# Redesigning a minibinder against a bacterial glyoxalase family protein

The target is a bacterial protein of the glyoxalase/bleomycin resistance/dioxygenase family.

Target sequence: MKYMAVLIVVDDIQKSRYFYETILEQKLKMDFGENITFHGDFSIHLKEHFQGIIQGAVNQGRHNNCELYFEHDELENLHTVLQDEGIQFLHSIMEQPWRQKVMRFYDYDGNLIEVGESMDHVAYRLSQEGLEIPEISKTTYLSIPMVKEAIEKYS

Starting binder sequence: GVSEEELEAGAESYISFITDLIEEQGIPFGDQIISAAESYLSRPGISRREKIEQMLNSAKLARENFDLSDELDQQALDLIAQLEEILANN

Structure prediction before any mutation:
């Protein structure tokens, strides 16, 4: 059995394309009109057409039972853009016990999105706050070599 | 504007192309995608010109984002030329 992709059902293809391509900066792979694919790999598919395919109703809503996860280091800037676009948040930027900053919000169809700081950026940020490499490694669950590499990457 | 005959000709070539693309590249959800493409091209609220433009952009994206066989790449070029001619004549 081979994993191939996820398909996300949406009410308005062009509105959802704007959300993923422009707001979340996802790279368009193909445009089939009522199905649009992005690198990564995931696709958005028109609800009206999909209901015909499955011969049934799509039950959309904020069920919080699946999420798409993206990484972005400049969370504050993205948070401002999302607010200006009227995007509804589950929660604003918060720091997890492993020191990663994350936020969660919904696309236009109630699908849950998480955007988190890359763990490399977390390691770098903690070093700038004065933590030593072994302490960063313990707190983030990154190996010491990974912490060193992350700090060099951003330095 | 774009005639119904021009749209039908372009659509036939396009559906053939994406069918071959899906098979060659192993694109998941293939039958659902072909059905969705046909559904789009049948939408009464979308102009014939807009439908031609969407197919043209789709063919260009395929050439940009996949490593096409020589045969499929030539089919994409032929489709692009056909669709561009339709737009130029209207």
């Amino acid at each position: 059995m081979k994993y191939m992709a996820v398909l996300i059902v949406v009410d308005d293809i062009q509105k959802s394309r704007y959300f993923y391509e422009t707001i979340l900066e996802q790279k368009l792979k193909m445009d089939f009109g009522e199905n649009i694919t992005f690198h990564g790999d995931f696709s958005i598919h028109l609800k009206e057409h999909f209901q015909g395919i499955i011969q049934g109703a799509v039950n959309q809503g904020r069920h919080n039972n699946c999420e798409l996860y993206f990484e972005h280091d400049e969370l504050e800037n993205l948070h401002t853009v999302l607010q200006d676009e009227g995007i509804q948040f589950l929660h604003s930027i918060m720091e997890q016990p492993w020191r990663q900053k994350v936020m969660r919000f919904y696309d236009y169809d109630g699908n849950l999105i998480e955007v988190g700081e890359s763990m490399d950026h977390v390691a770098y940020r903690l070093s700038q706050e004065g933590l030593e490499i072994p302490e960063i490694s313990k707190t983030t669950y990154l190996s010491i070599p990974m912490v060193k590499e992350a700090i060099e990457k951003y330095s | 504007g774009v005639s119904e005959e021009e749209l039908e000709a372009g659509a036939e070539s396009y559906i053939s192309f994406i069918t071959d693309l899906i098979e060659e590249q192993g694109i998941p959800f293939g039958d659902q995608i072909i059905s969705a493409a046909e559904s789009y091209l049948s939408r009464p609220g979308i102009s014939r010109r807009e439908k031609i433009e969407q197919m043209l952009n789709s063919a260009k994206l395929a050439r940009e984002n996949f490593d096409l066989s020589d045969e499929l790449d030539q089919q994409a070029l032929d489709l692009i030329a056909q669709l561009e001619e339709i737009l130029a004549n209207n």

Each effect described here is judged from a predicted structure, so shapes and outcomes alike are computed rather than measured.

## The binder's second and third helices

The first step makes A36Q and A37L in the binder's second helix. Ala36 lies against the target's Glu34 and His49, while Ala37 only grazes its Phe32. Introduced into this binder, the pair is a predicted setback for binding. Gln36 adds hydrogen bonds to the target backbone at Phe32 and Glu34, and Leu37 settles against Phe32, but the binder's Ser39 loses its hydrogen bond to Glu34. The extra bulk may unsettle a close fit. The starting design remains the parent, the best design so far.

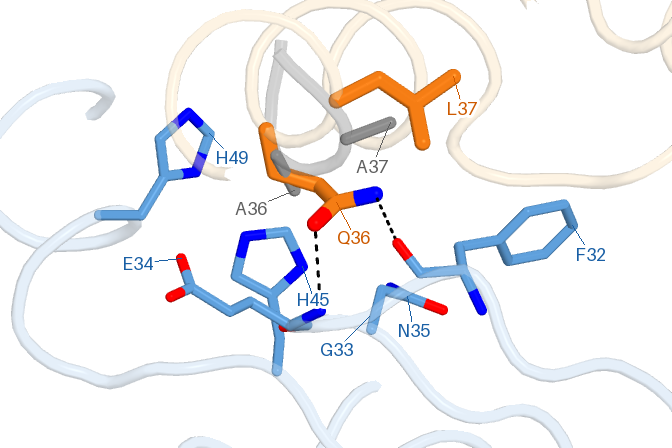
A36Q and A37L near the target's Phe32, Glu34 and His49, with old side chains in gray, new ones in orange and target residues in blue. Dashes in these pictures mark polar contacts in a single prediction; only those that persist from model to model count as bonds in the text.

Next come Q54M, S58H and L61M in the third helix. Gln54 and Ser58 each hydrogen-bond to the backbone of the target's Asp31, and Leu61 rests on its Leu28 and Met30. The short version: much worse predicted binding. The variant cannot be placed reliably on the target, so its contacts are unknown. Disrupting the backbone hydrogen bonds is one plausible cause, and the parent stays.

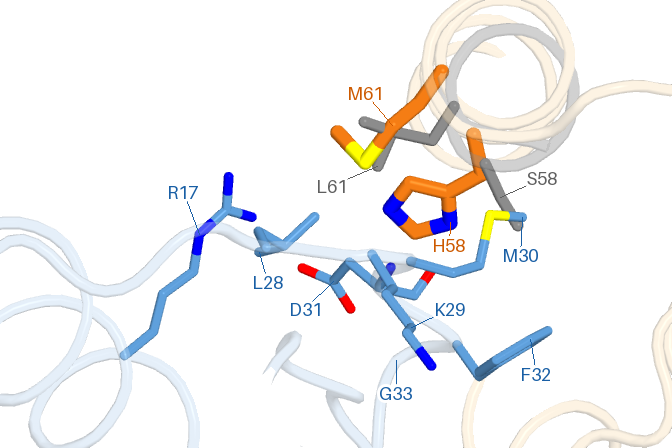
L61M and S58H beside the target's Leu28, Met30 and Asp31.

The third step combines G26D, at a loop position that just brushes the target's Met4, with S58N, which replaces the serine bonded to the backbone of the target's Asp31. Should the binder carry both, its affinity is predicted to rise. Asp26 remains peripheral, while Asn58 keeps the hydrogen bond and also nestles against Asp31. A slightly longer polar side chain may fill this spot better, although neither mutation is tested alone. This design becomes the parent.

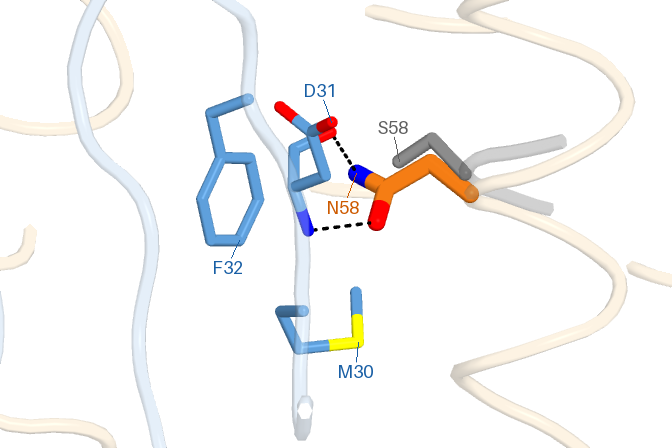
S58N with the target's Met30, Asp31 and Phe32.

## Around the target's His49, Asp31 and Ile53

S35A removes a hydroxyl from the binder's second helix, where Ser35 hydrogen-bonds to the target's His49 through both side chain and backbone. On its own, this mutation is a computed setback for binding. Ala35 keeps only the backbone bond, and the neighboring Ala36 loses its hold on His49 too. The hydroxyl seems to help seat this turn of the helix, and Ser35 stays.

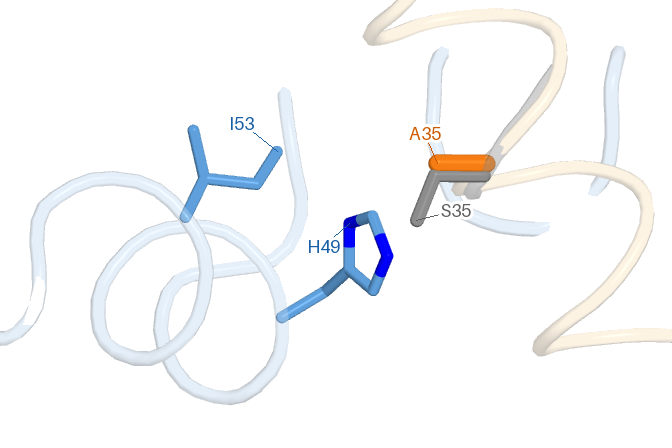
S35A next to the target's His49 and Ile53.

Q54R puts a positive charge where the binder's Gln54 bonds to the backbone of the target's Asp31. In short: no real change in predicted binding. Arg54 trades that hydrogen bond for close contact and a salt bridge with Asp31, but it also approaches the target's positively charged Arg17. The gains and costs may cancel. The parent keeps Gln54.

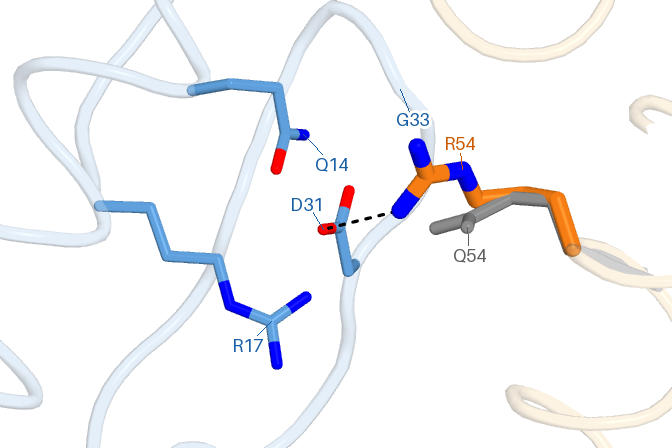
Q54R among the target's Gln14, Arg17 and Asp31.

The sixth step brings S35H, N58L and A62W. In the parent, Ser35 bonds to the target's His49, Asn58 bonds to the backbone of its Asp31, and Ala62 sits against its Met30. With all three mutations, affinity is expected to fall sharply. No trustworthy bound arrangement emerges. Leucine cannot make asparagine's side-chain hydrogen bond, and the rings may crowd sites that held small residues, but the causes cannot be separated. None is kept.

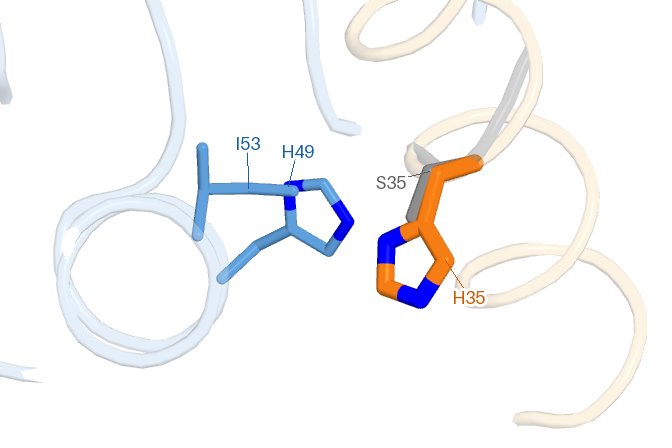
S35H near the target's His49 and Ile53, with the variant laid onto the earlier design's pose.

Q32L changes a glutamine in the binder's second helix that leans on the target's Ile53. Introduced into the parent, it is a predicted improvement for binding. Leu32 keeps that contact and also reaches the target's His45 and Phe50. These rings and the isoleucine offer a largely nonpolar surface, which probably suits leucine better than a polar amide. The Leu32 design is the new parent.

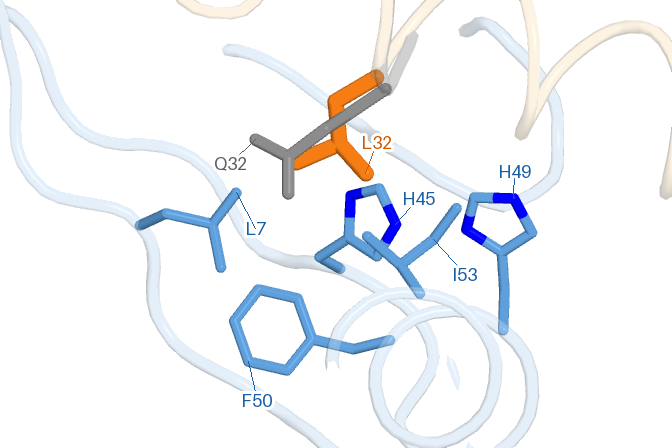
Q32L with the target's His45, Phe50 and Ile53.

## Along the target's Leu28 to Glu34 stretch

The eighth step pairs A36N with L61V. The binder's Ala36 touches the target's Glu34 and His49, and Leu61 covers its Leu28 and Met30. The short version here: binding is predicted to be much weaker. Asn36 hydrogen-bonds to Glu34, while the binder's Ser39 loses its own bond to that residue, as it did in the Gln36 variant. The shorter Val61 leaves Leu28 and hardly reaches Met30. Either loss could matter, and new contacts elsewhere, including a salt bridge from the binder's Asp26 to the target's Lys2, apparently do not compensate. The parent is unchanged.

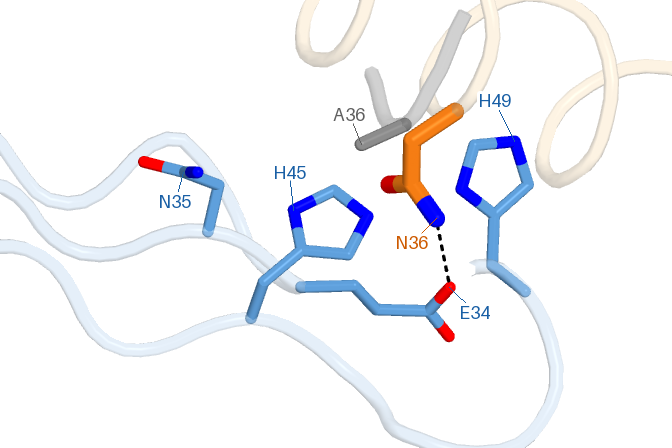
A36N beside the target's Glu34, His45 and His49.

A37M lengthens a binder residue that only skims the target's Phe32. Should the binder carry it, its affinity is predicted to hold steady. Met37 does lie against the ring, but the added contact seems to be worth little, and Ala37 stays. This tolerance hints that Gln36 was the bigger problem in the first step, although leucine is never tried alone at 37.

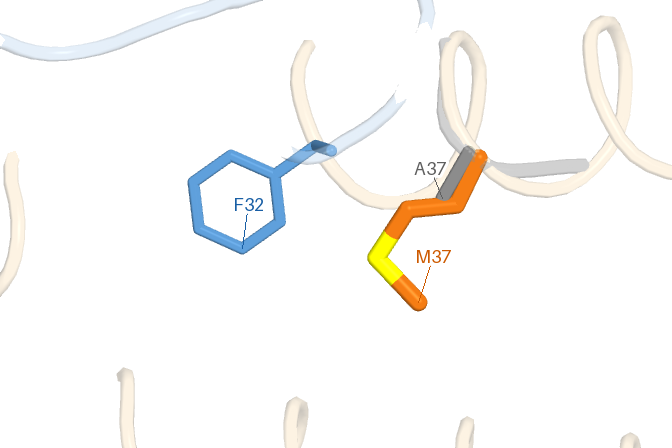
A37M and the target's Phe32.

The tenth step makes F29N, A37S and R43Y. The binder's Phe29 lies across a target strand at Ala5, Val6 and Leu7, Ala37 is at the edge of the target's Phe32, and Arg43 forms salt bridges with its Glu34 and Glu48. Together, the mutations are a modelled setback for binding. Asn29 scarcely reaches Leu7, Ser37 remains marginal, and Tyr43 finds no lasting partner. Losing the nonpolar cover, the charge pairing or both could explain the result. The parent stands.

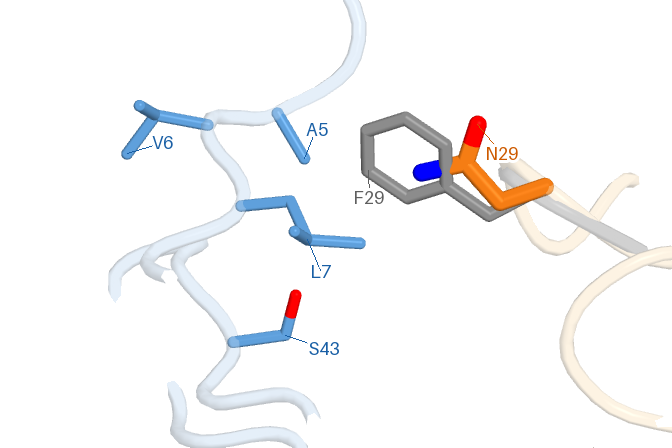
F29N by the target's Ala5, Val6 and Leu7.

L61Y and N65T return to the third helix. Leu61 contacts the target's Leu28 and Met30, while Asn65 touches and hydrogen-bonds to both its Lys29, at the backbone, and its His39. In brief: far worse modelled binding. Tyr61 bonds to the backbone of Leu28 but gives up Met30, and Thr65 keeps only a faint contact with Lys29. The binder's Gln54 also loses its bond to the target's Asp31, suggesting that the helix sits less well along its length. Both mutations are dropped.

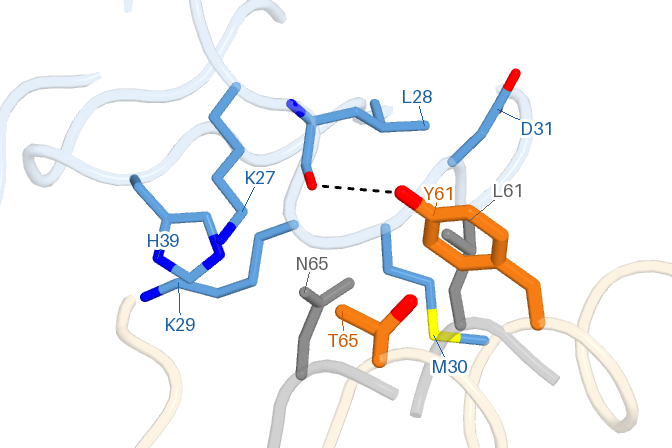
L61Y and N65T near the target's Leu28, Lys29, Met30 and His39.

The twelfth step tries S35E and A37G, replacing the serine bonded to the target's His49 and the alanine at the fringe of its Phe32. If the binder carries both, its computed affinity falls steeply. Glu35 touches His49 without a hydrogen bond, and Gly37 stays marginal. The lost bond echoes S35A, and glycine may also destabilize the helix, a cost that contacts would not show. The parent is retained.

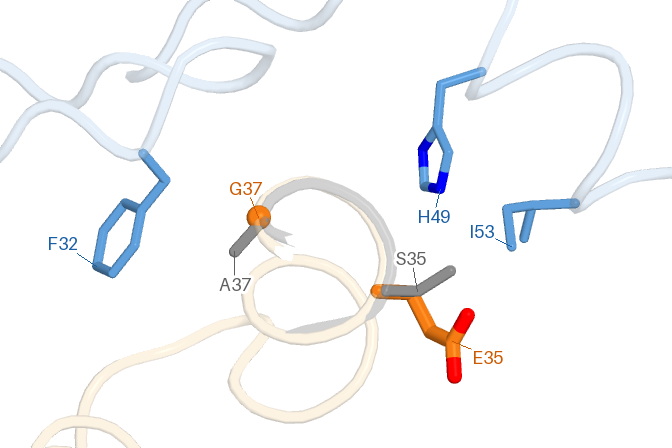
S35E and A37G with the target's Phe32, His49 and Ile53.

## The binder's loops and flanking helices

The next step combines I27M, Q54R and Q74E. Neither Ile27, in a loop, nor Gln74, in the fourth helix, has a steady contact with the target, while Gln54 bonds to the backbone of the target's Asp31. Introduced together, they are a predicted improvement for binding, and all three pass into the new parent.

Met27 brushes the target's Phe32, Glu74 stays out of contact, and Arg54 again pairs with Asp31 close to Arg17. The binder's Asn58 now touches the target's Met30, and Asn65 gains a bond to the backbone of its Leu28, which Leu61 no longer contacts. The third helix may be seated a little better, but Q54R alone was neutral in an earlier parent, and no single mutation can take the credit.

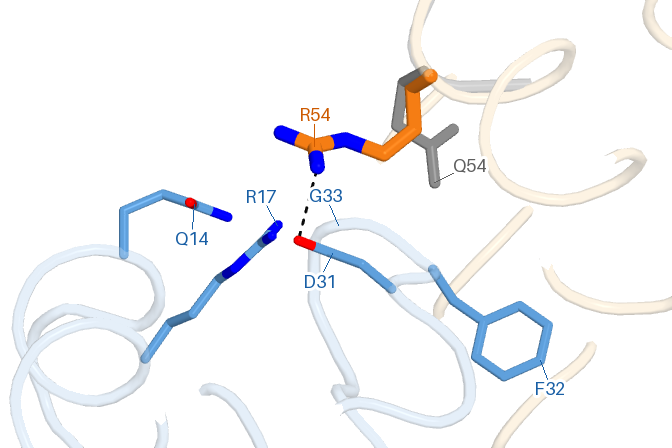
Q54R with the target's Arg17, Asp31 and Phe32.

F29M, N65Q and F66Q follow. Phe29 covers the target's Ala5 to Leu7, Asn65 bonds to its His39 and to its backbone at Leu28 and Lys29, and Phe66 rests on its Lys29 and Met30. The short version for this trio: much poorer predicted binding. Met29 reaches only Leu7, Gln65 keeps the His39 bond but loses those to the backbone, and Gln66 lets go of Met30. Flexible side chains seem to be poor substitutes for the broad rings and the shorter amide. The parent stays.

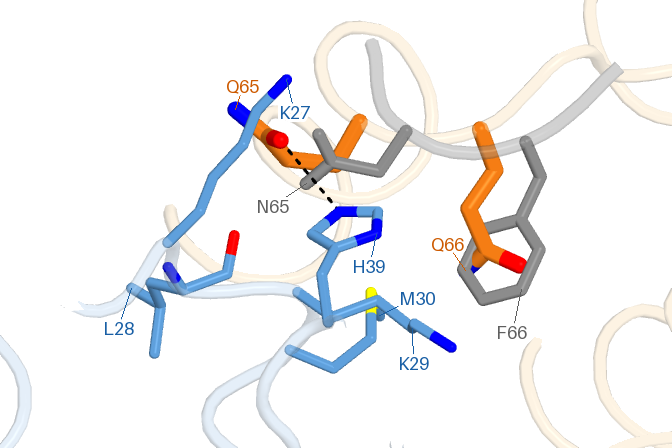
N65Q and F66Q beside the target's Leu28, Lys29, Met30 and His39.

I18V and L61A each shorten a nonpolar binder side chain. Ile18, in the first helix, touches the target's Phe32, and Leu61 touches its Met30. Should the binder carry the pair, its affinity is expected to fall. Val18 still meets Phe32, whereas Ala61 loses Met30 and only grazes the target's Lys29. That makes position 61 the likelier cause, in line with the valine and tyrosine variants, though it is never changed alone. Neither mutation is kept.

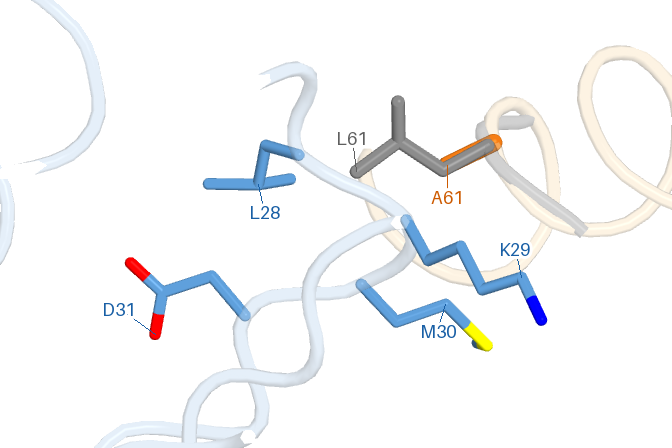
L61A near the target's Leu28, Lys29 and Met30.

F29I and I33E change the ring lying over the target's Ala5 to Leu7 and the isoleucine against its Phe32. In this binder, they are a large predicted setback for binding. Ile29 makes only glancing contact with Leu7, so being nonpolar is apparently not enough to cover the strand. Glu33 still touches Phe32, but places a charge against a greasy ring, which is probably costly. The parent is unchanged.

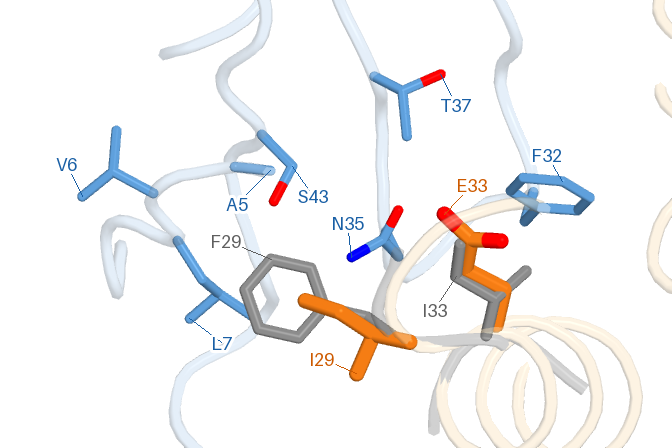
F29I and I33E with the target's Ala5, Val6, Leu7 and Phe32.

## What this target wants from a binder

The best design overall carries G26D, I27M, Q32L, Q54R, S58N and Q74E. It is predicted to bind far better than the starting design, with a confidently modelled interface.

Final binder sequence: GVSEEELEAGAESYISFITDLIEEQDMPFGDLIISAAESYLSRPGISRREKIERMLNNAKLARENFDLSDELDEQALDLIAQLEEILANN

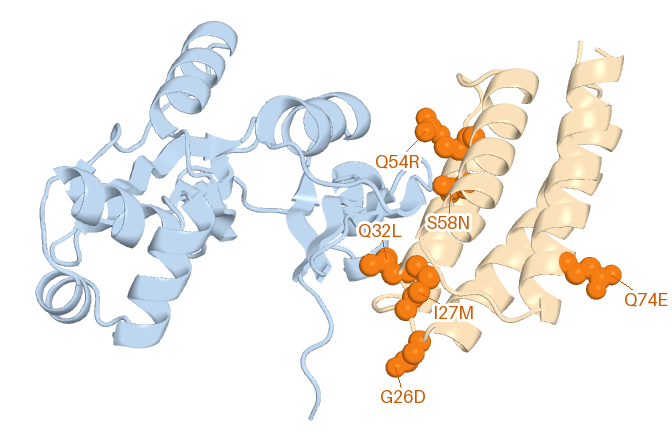
The final complex, with the target in pale blue, the binder in pale orange and side chains that differ from the start as orange spheres.

The predictions favor well-fitted nonpolar side chains in several places. Leucine at binder position 32 suits the patch around the target's His45 and Ile53, and is the only gain traced to a single mutation. Evidence from combined mutations supports Phe29 over the target's Ala5 to Leu7, Ile33 against its Phe32, and Leu61 and Phe66 on its Met30.

They also favor compact polar residues between those patches: Ser35 for the target's His49, Asn58 for its Asp31 backbone, and Asn65 for its His39 and its backbone at Leu28 and Lys29. Arg43, facing the target's Glu34 and Glu48, looks worth keeping, while position 54 accepts glutamine or arginine.

The predictions argue against removing the Ser35 hydroxyl and, less directly, against enlarging Ala36 or Ala62, shrinking Phe29 or Leu61, and putting a charge at 33 or a glycine at 37. Extra contacts alone, as Met37 shows, need not improve predicted binding.